# An antibody Fv against a bacterial CoA-binding domain

The binder covers a surface of a bacterial CoA-binding domain-containing protein formed by two helices and several adjoining loops, where hydrophobic side chains lie among charged ones. Structures and binding effects alike are computed rather than measured, and may be mistaken.

Target: MDIAKLLTTYKHIAIVGISEKPDRASHAVARYLIHAGYTIYPVNPTLSSVLGLECWPSLSDIPAEKRERIEIVNIFRKPQDVPPVVDEAIAIGAKTIWMQLGITNEAAAEKARKAGLDVVQNRCISVEHMHLVS

Starting Fv: VH: EVQLVESGGGLVQPGGSLRLSCAASGYNIRISYLNWVRQAPGKGLEWVGWILGHIDYTTYAADFKRRFTFSLDTSKSTAYLQMNSLRAEDTAVYYCAKIRESSKSYTTGLDVWGQGTLVTVSS VL: DIQMTQSPSSLSASVGDRVTITCSASQDIGLGVNWYQQKPGKAPKVLIYFADILESGVPSRFSGSGSGTDFTLTISSLQPEDFATYYCQQQDMDILTFGQGTKVEIK

Folding the sequences together gives this model.
Amino acid sequence: MDIAKLLTTYKHIAIVGISEKPDRASHAVARYLIHAGYTIYPVNPTLSSVLGLECWPSLSDIPAEKRERIEIVNIFRKPQDVPPVVDEAIAIGAKTIWMQLGITNEAAAEKARKAGLDVVQNRCISVEHMHLVS
Amino acid sequence: EVQLVESGGGLVQPGGSLRLSCAASGYNIRISYLNWVRQAPGKGLEWVGWILGHIDYTTYAADFKRRFTFSLDTSKSTAYLQMNSLRAEDTAVYYCAKIRESSKSYTTGLDVWGQGTLVTVSS
Amino acid sequence: DIQMTQSPSSLSASVGDRVTITCSASQDIGLGVNWYQQKPGKAPKVLIYFADILESGVPSRFSGSGSGTDFTLTISSLQPEDFATYYCQQQDMDILTFGQGTKVEIK
Repeated sequence: MDIAKLLTTYKHIAIVGISEKPDRASHAVARYLIHAGYTIYPVNPTLSSVLGLECWPSLSDIPAEKRERIEIVNIFRKPQDVPPVVDEAIAIGAKTIWMQLGITNEAAAEKARKAGLDVVQNRCISVEHMHLVS
Repeated sequence: EVQLVESGGGLVQPGGSLRLSCAASGYNIRISYLNWVRQAPGKGLEWVGWILGHIDYTTYAADFKRRFTFSLDTSKSTAYLQMNSLRAEDTAVYYCAKIRESSKSYTTGLDVWGQGTLVTVSS
Repeated sequence: DIQMTQSPSSLSASVGDRVTITCSASQDIGLGVNWYQQKPGKAPKVLIYFADILESGVPSRFSGSGSGTDFTLTISSLQPEDFATYYCQQQDMDILTFGQGTKVEIK
């Protein structure tokens, strides 16, 4: 599925590795996606809330009625920390793995593809969405 | 055709300030990562940082974080690098450069560069 | 920050030679390496992105390989226009770092 189709089809996005600091990419991207009308599920084990939203320690800790809706798992983690997030994303039934700009892990990407997920690597979701509306 | 043109370089005394401009054409500067890279005479390339205007996101290499500030004027399609507290070691050619973007491939690599503008910091 | 160590810092070669330049990252960066060519007085030009993908218009004698921490740029048969300085560049999340450069000179 191409990127434009992913962003127009799906509306529920988990943001794994979100920061409370406004000058961090994960915070700025989350703010953009909220403004764009997406439903955001923040994930960071060190936070209870961010951007006025409840924040969960992991994808698995999100209540079942919320996590079953998650379609895109947007990852702000170092490449070596991606595999456990991909394992959780597969387990909760997500549709897409989206590794942000500067983040790749081909072994984790292969695992996700074999499980039937779409995979995007090394791209900023807010930039790709902005290209659609421009 | 995408083009970047730097200007604003010149001679400045240590401790001084200078603002560089990067005029962009052929694409929307607000939604692309615009990078600054410098090269001291006879030395290698050094990344200064980037700005992504539509989400007010800036990132600086550690050495520049406190003295350099990026901004955009989207109505003029121009990026700015404000340099303060300049030192002799800031003498370099300063380039602006655009990250490669494609809807069908990876976003990486600086695929369009300006010609550069020389900053000389000397008494 | 991730350090990129480029080797050699310079080399001398003849037209037709095979040239190999290496970069080592201080941490695993996956495929996150780009390669640039710079001629004197000119801005750099990207040759290869994402470790092994050739930029449009770049001659097929250029190739890249590697993953993780070790990366190689190869010029299979050096041409007169290839005498230049070459840089690797990494991207880890939103931080970029260049290697120190490799100057390729005519022998």

Numbering is sequential along each chain, not by an antibody scheme. Binder residues are marked heavy or light, and each variant is made from, and compared with, the current lead.

## The heavy-chain loops and the C-terminal helix

The verdict on heavy L52R, heavy T107I and light M93Q is reduced predicted binding. Originally, heavy L52 touches target V127, heavy T107 touches target L101, and light M93 lies against target F76, K78 and I103. The variant cannot be placed reliably. Polar replacements may suit the greasy sites poorly, but no mutation can be singled out. The starting design remains the lead.

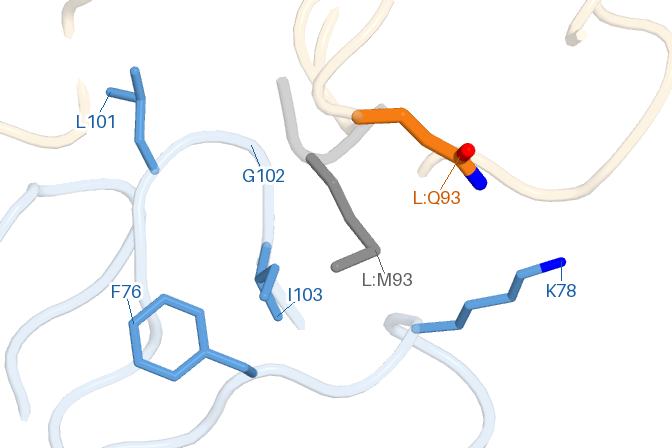
Light M93Q laid onto the earlier pose near target F76, K78 and I103, with the old side chain gray, the new one orange and target residues blue. Each close-up shows one of several predicted models, with close polar atoms joined by dashes; only those that persist from model to model count as bonds in the text.

Computed for heavy H54F: much tighter binding to the target. Histidine sits among target Y32, S126, V127 and M130 and hydrogen-bonds to S126. Phenylalanine keeps these neighbors without the hydrogen bonds, suggesting that this largely hydrophobic site values a nonpolar ring more. This variant becomes the lead.

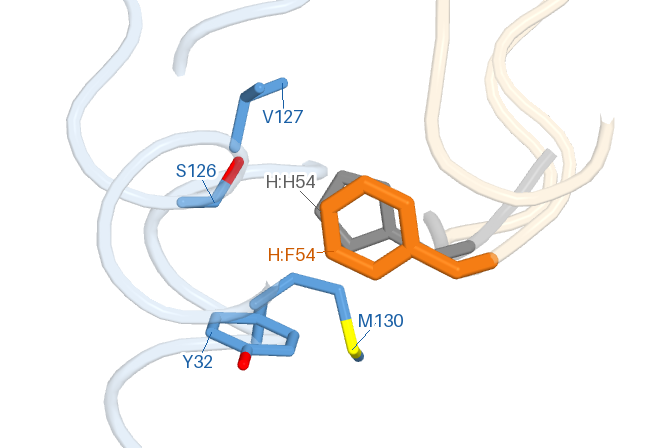
Heavy H54F with target Y32, S126, V127 and M130.

The binder is next changed by heavy E101Y, and the prediction is enhanced binding. Glutamate only grazes target H131, whereas tyrosine lies along target V127, E128 and H131 and hydrogen-bonds to E128. The gain plausibly comes from covering the helix and removing a negative charge near E128. The mutation is retained.

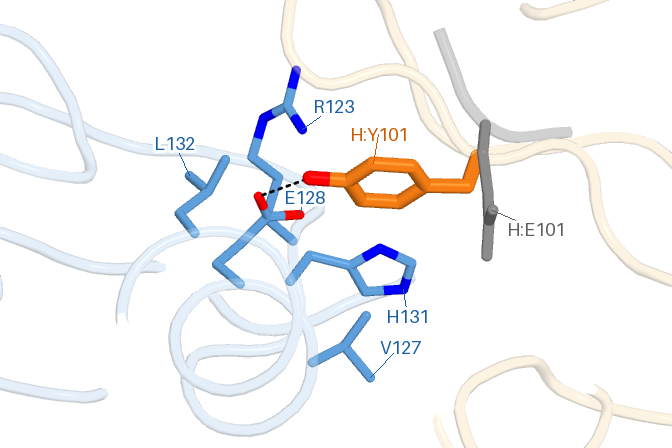
Heavy E101Y with target V127, E128 and H131.

The binder with heavy Y33K and Y101D is a far weaker predicted hit than the current lead. Heavy Y33 had covered target L101 and V127, and heavy Y101 the neighboring helix face. No dependable pose emerges. Exchanging both rings for charges probably strips hydrophobic cover, and the pair is discarded.

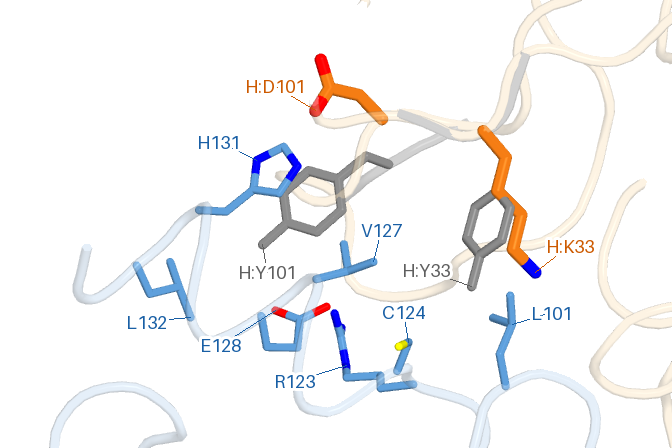
Heavy Y33K and Y101D laid onto the earlier pose near target L101, V127, E128 and H131.

With heavy I31S, F54Y and K104D applied, binding is predicted to be reduced. The smaller heavy S31 keeps a backbone hydrogen bond to target H131 but loses the packing against it. Heavy Y54 hydrogen-bonds to target Y32 and S134 while leaving S126 and V127. Heavy position 104 only skims target R123 with either charge. The new polar bonds apparently do not repay the lost packing, and the lead stands.

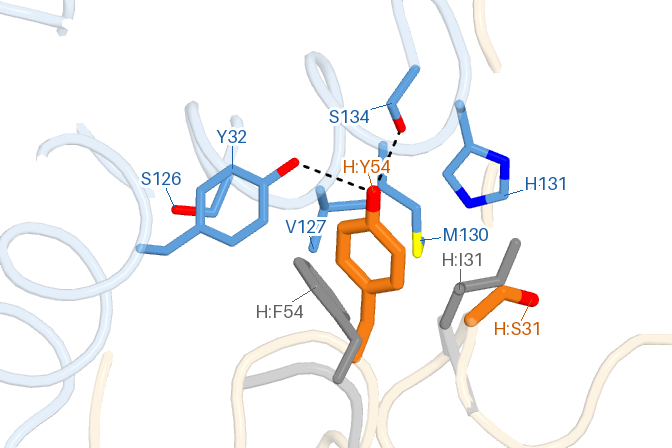
Heavy F54Y and I31S with target Y32, V127, M130, H131 and S134.

The verdict on heavy I31L, heavy Y101N and light I29D is greatly reduced predicted binding. Heavy L31 still meets target M130 and H131 but lacks the backbone hydrogen bond, while light D29 gains contact with target P79. Heavy N101 is too short to reproduce the tyrosine's contacts with target V127 and E128. That loss is a likely contributor, though not isolated here. None is kept.

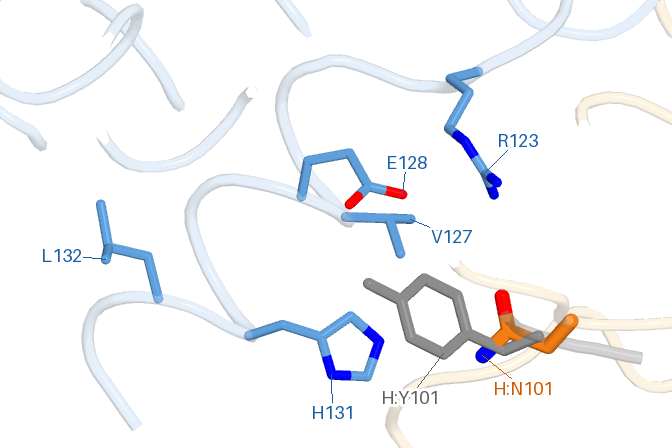
Heavy Y101N with target V127, E128 and H131.

## The loops around target N122 and R24, and the helix beside them

Computed for heavy Y106N: tighter binding. Tyrosine sits loosely beside target N122 and R123. Asparagine hydrogen-bonds to the backbone of target Q121, and its own backbone bonds to N122. Heavy T108 also gains contact with target L101 and N122, so a smaller polar residue may let the loop settle closer. The variant becomes the lead.

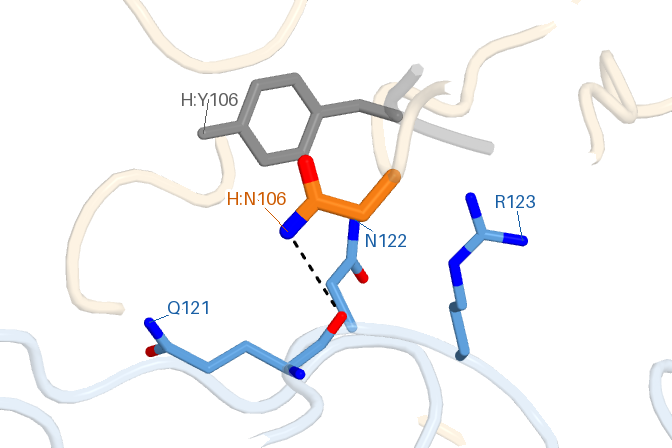
Heavy Y106N with target Q121, N122 and R123.

The binder is changed by light D94E, with no net effect on predicted binding. Both acids hydrogen-bond to the backbone of target A25. The longer glutamate also rests against target R24 and A25 without evident benefit, so aspartate stays.

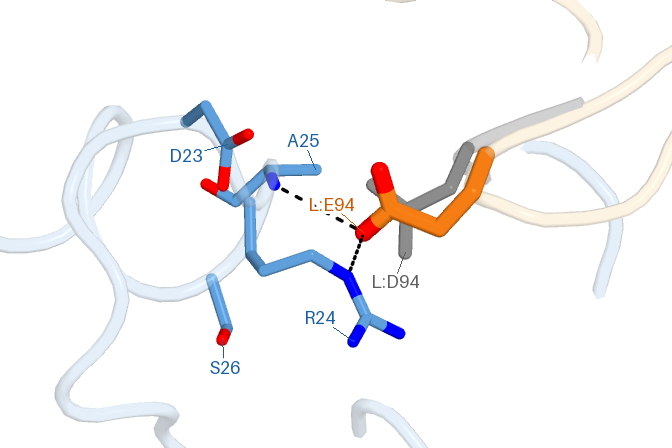
Light D94E with target R24 and A25.

The binder with heavy Y101D alone is a far weaker predicted hit than the current lead. Aspartate loses the contacts with target V127 and E128 and scarcely reaches H131, and hydrogen bonds from heavy I31, heavy N106 and light L31 also disappear. This isolates the importance of the tyrosine, which stays. Its ring and hydroxyl probably suit this helix face better than a short acid that could repel E128.

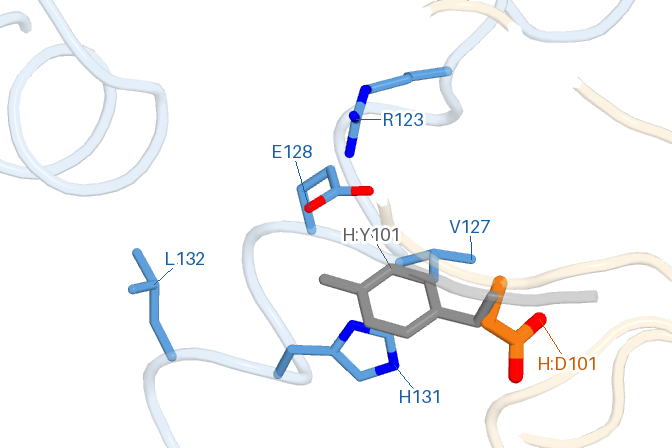
Heavy Y101D with target V127, E128 and H131.

With heavy W50Y, F54I and N106S applied, predicted binding is sharply reduced. Heavy Y50 fails to hold the tryptophan's contact with target L101, heavy I54 no longer reaches target Y32, and heavy S106 loses the bonds to target Q121 and N122. Each replacement is smaller and gives something up, so the cost cannot be apportioned. All are rejected.

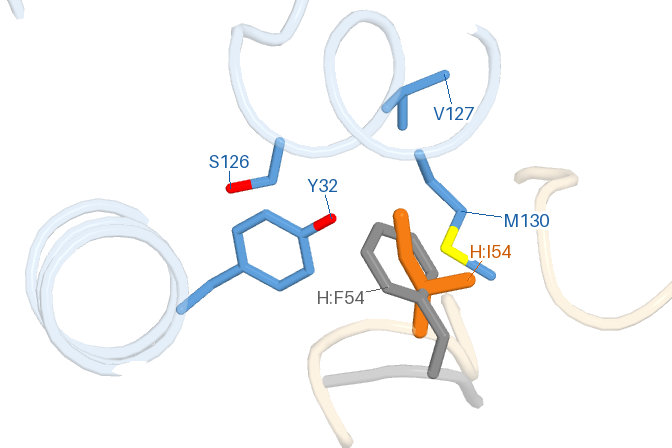
Heavy F54I with target Y32, S126, V127 and M130.

The verdict on heavy Y57R is reduced predicted binding. Tyrosine spans target D23, R24, A25 and A28. Arginine keeps both alanines and hydrogen-bonds to the D23 backbone, but no longer lies against D23 and R24. A flat ring seems to fit better than a flexible cation near target R24, and tyrosine remains.

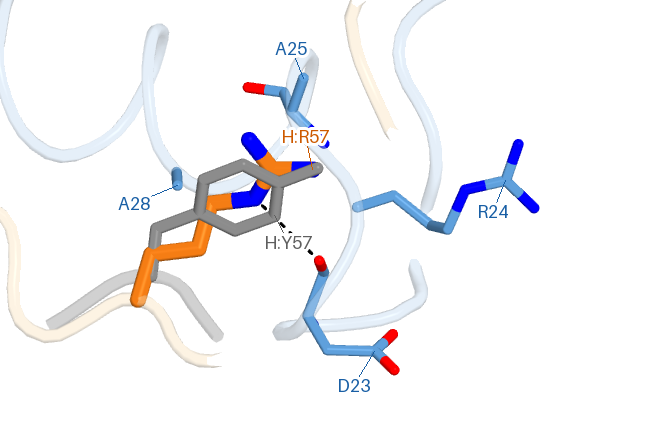
Heavy Y57R with target D23, R24, A25 and A28.

Computed for heavy S105Q: essentially unaltered binding. Either residue bonds to target R123 through its backbone, which may explain the tolerance. The hydrogen bonds of heavy N106 and T108 vanish without clear cost, so they may not be the whole reason for the earlier gain from heavy Y106N. Serine is kept.

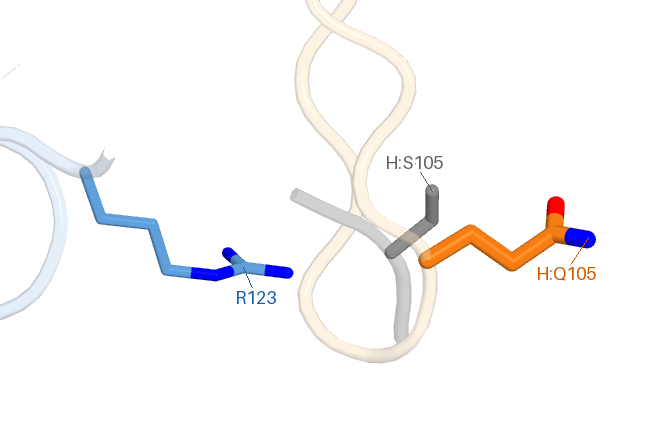
Heavy S105Q with target R123.

## The light-chain loops and the flanking heavy-chain contacts

The binder is changed by heavy T107P and light G32V, and predicted binding is enhanced. Heavy T107 has no persistent contact in the current lead, whereas proline rests against target R123. Light G32 only brushes target T104, whereas valine reaches target G102 and N122. Added packing may outweigh the accompanying loss of the heavy N106 hydrogen bonds. Both mutations are carried forward, their separate contributions unknown.

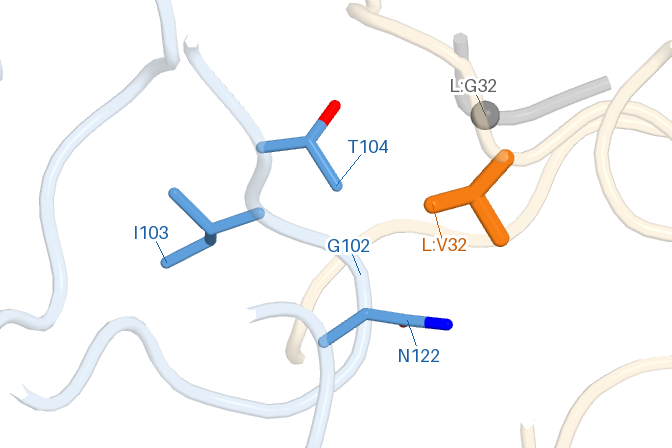
Light G32V with target G102, T104 and N122.

The binder with heavy I55L, light D92T and light M93P is a stronger predicted hit than the current lead. Heavy L55 keeps target A28, R31 and Y32 and adds S126. Light T92, like the aspartate, hardly contacts target L101 and G102. Light P93 retains target F76 and I103 but gives up R77. The contacts do not clearly explain the gain, although proline may stiffen the loop and threonine removes a charge near a nonpolar patch. All three enter the lead.

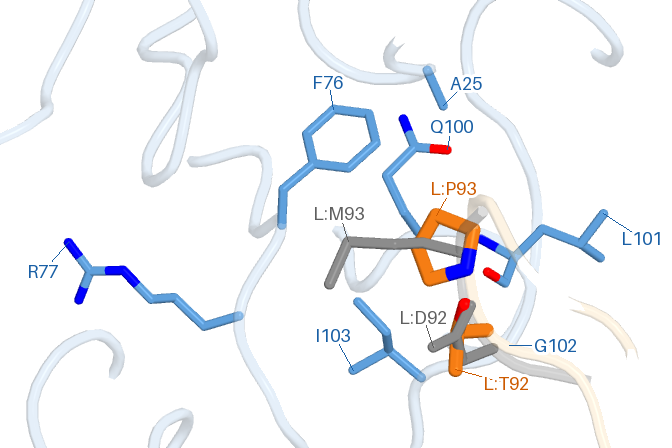
Light M93P and D92T with target F76, L101, G102 and I103.

With light I29G applied, binding is predicted to be maintained. Both residues are only marginally in touch with target P79 and G102, so this side chain appears to contribute little. Isoleucine stays.

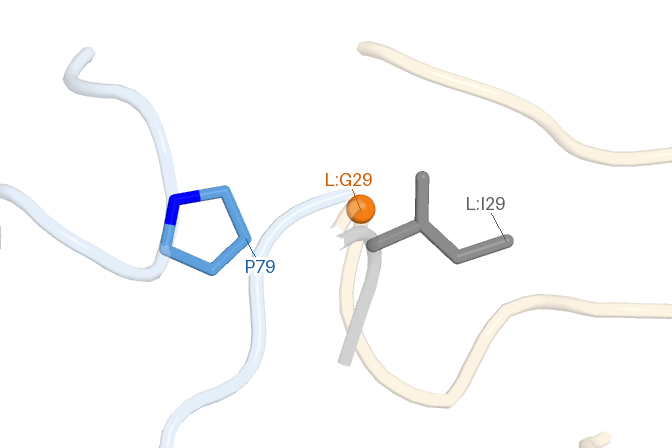
Light I29G with target P79.

The verdict on heavy Y57F is unchanged predicted binding. Phenylalanine covers target D23, R24, A25 and A28 just as tyrosine does, suggesting that the ring matters and the hydroxyl is dispensable. The lead keeps tyrosine.

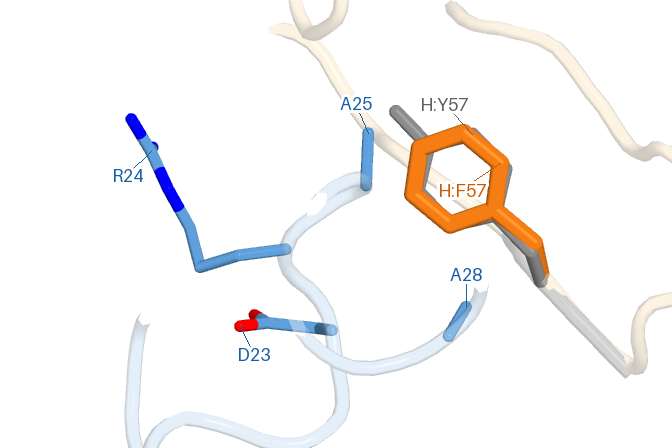
Heavy Y57F with target D23, R24, A25 and A28.

Computed for heavy L52G and S102L: much weaker binding. In the current lead, heavy L52 is only lightly in contact with target V127, and the heavy S102 backbone bonds to target R123. The variant yields no trustworthy pose. Glycine might loosen one loop, or leucine crowd the other, but the cause is unresolved and neither is adopted.

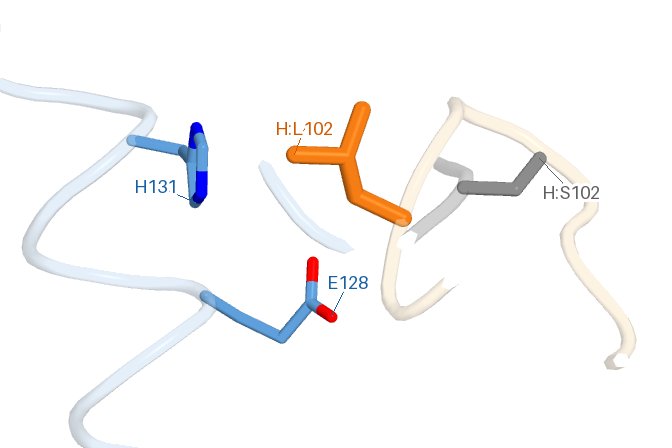
Heavy S102L with target E128 and H131.

## The assembled interface

The best design carries heavy H54F, I55L, E101Y, Y106N and T107P with light G32V, D92T and M93P. Its interface is modelled with confidence, and it is predicted to bind far better than the starting Fv.

Final Fv: VH: EVQLVESGGGLVQPGGSLRLSCAASGYNIRISYLNWVRQAPGKGLEWVGWILGFLDYTTYAADFKRRFTFSLDTSKSTAYLQMNSLRAEDTAVYYCAKIRYSSKSNPTGLDVWGQGTLVTVSS VL: DIQMTQSPSSLSASVGDRVTITCSASQDIGLVVNWYQQKPGKAPKVLIYFADILESGVPSRFSGSGSGTDFTLTISSLQPEDFATYYCQQQTPDILTFGQGTKVEIK

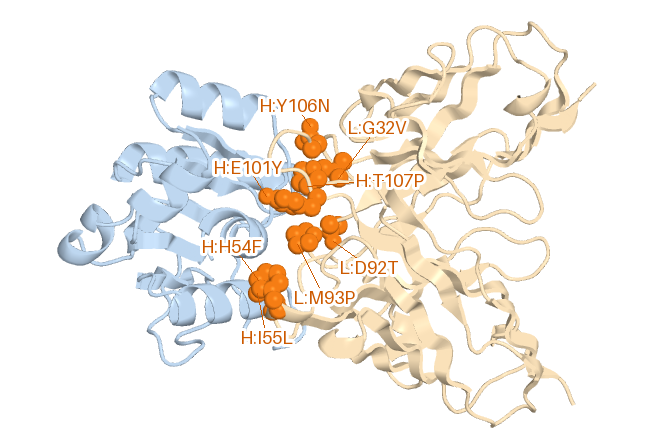
The final complex, with the target pale blue, the binder pale orange and side chains that differ from the start as orange spheres.

The predictions favor aromatic rings at three sites: phenylalanine at heavy 54 against target Y32, S126, V127 and M130; tyrosine at heavy 101 against target V127, E128 and H131; and tyrosine or phenylalanine at heavy 57 over target D23, R24, A25 and A28. Asparagine is preferred to tyrosine at heavy 106.

Around these, the favored design places nonpolar side chains at heavy 31, 55 and 107 and light 32 and 93, with heavy Y33 covering target L101, although support for these comes only from combined mutations. Heavy 102 and 105 bond to target R123 through their backbones, and either acid serves at light 94 near target R24 and A25. Light 29 and heavy 105 tolerate the substitutions tried.

The predictions argue against an acid at heavy 101, arginine at heavy 57, and trading aromatic packing for extra hydrogen bonds. Changes at heavy 52 also warrant caution, since both appear in variants that could not be reliably placed.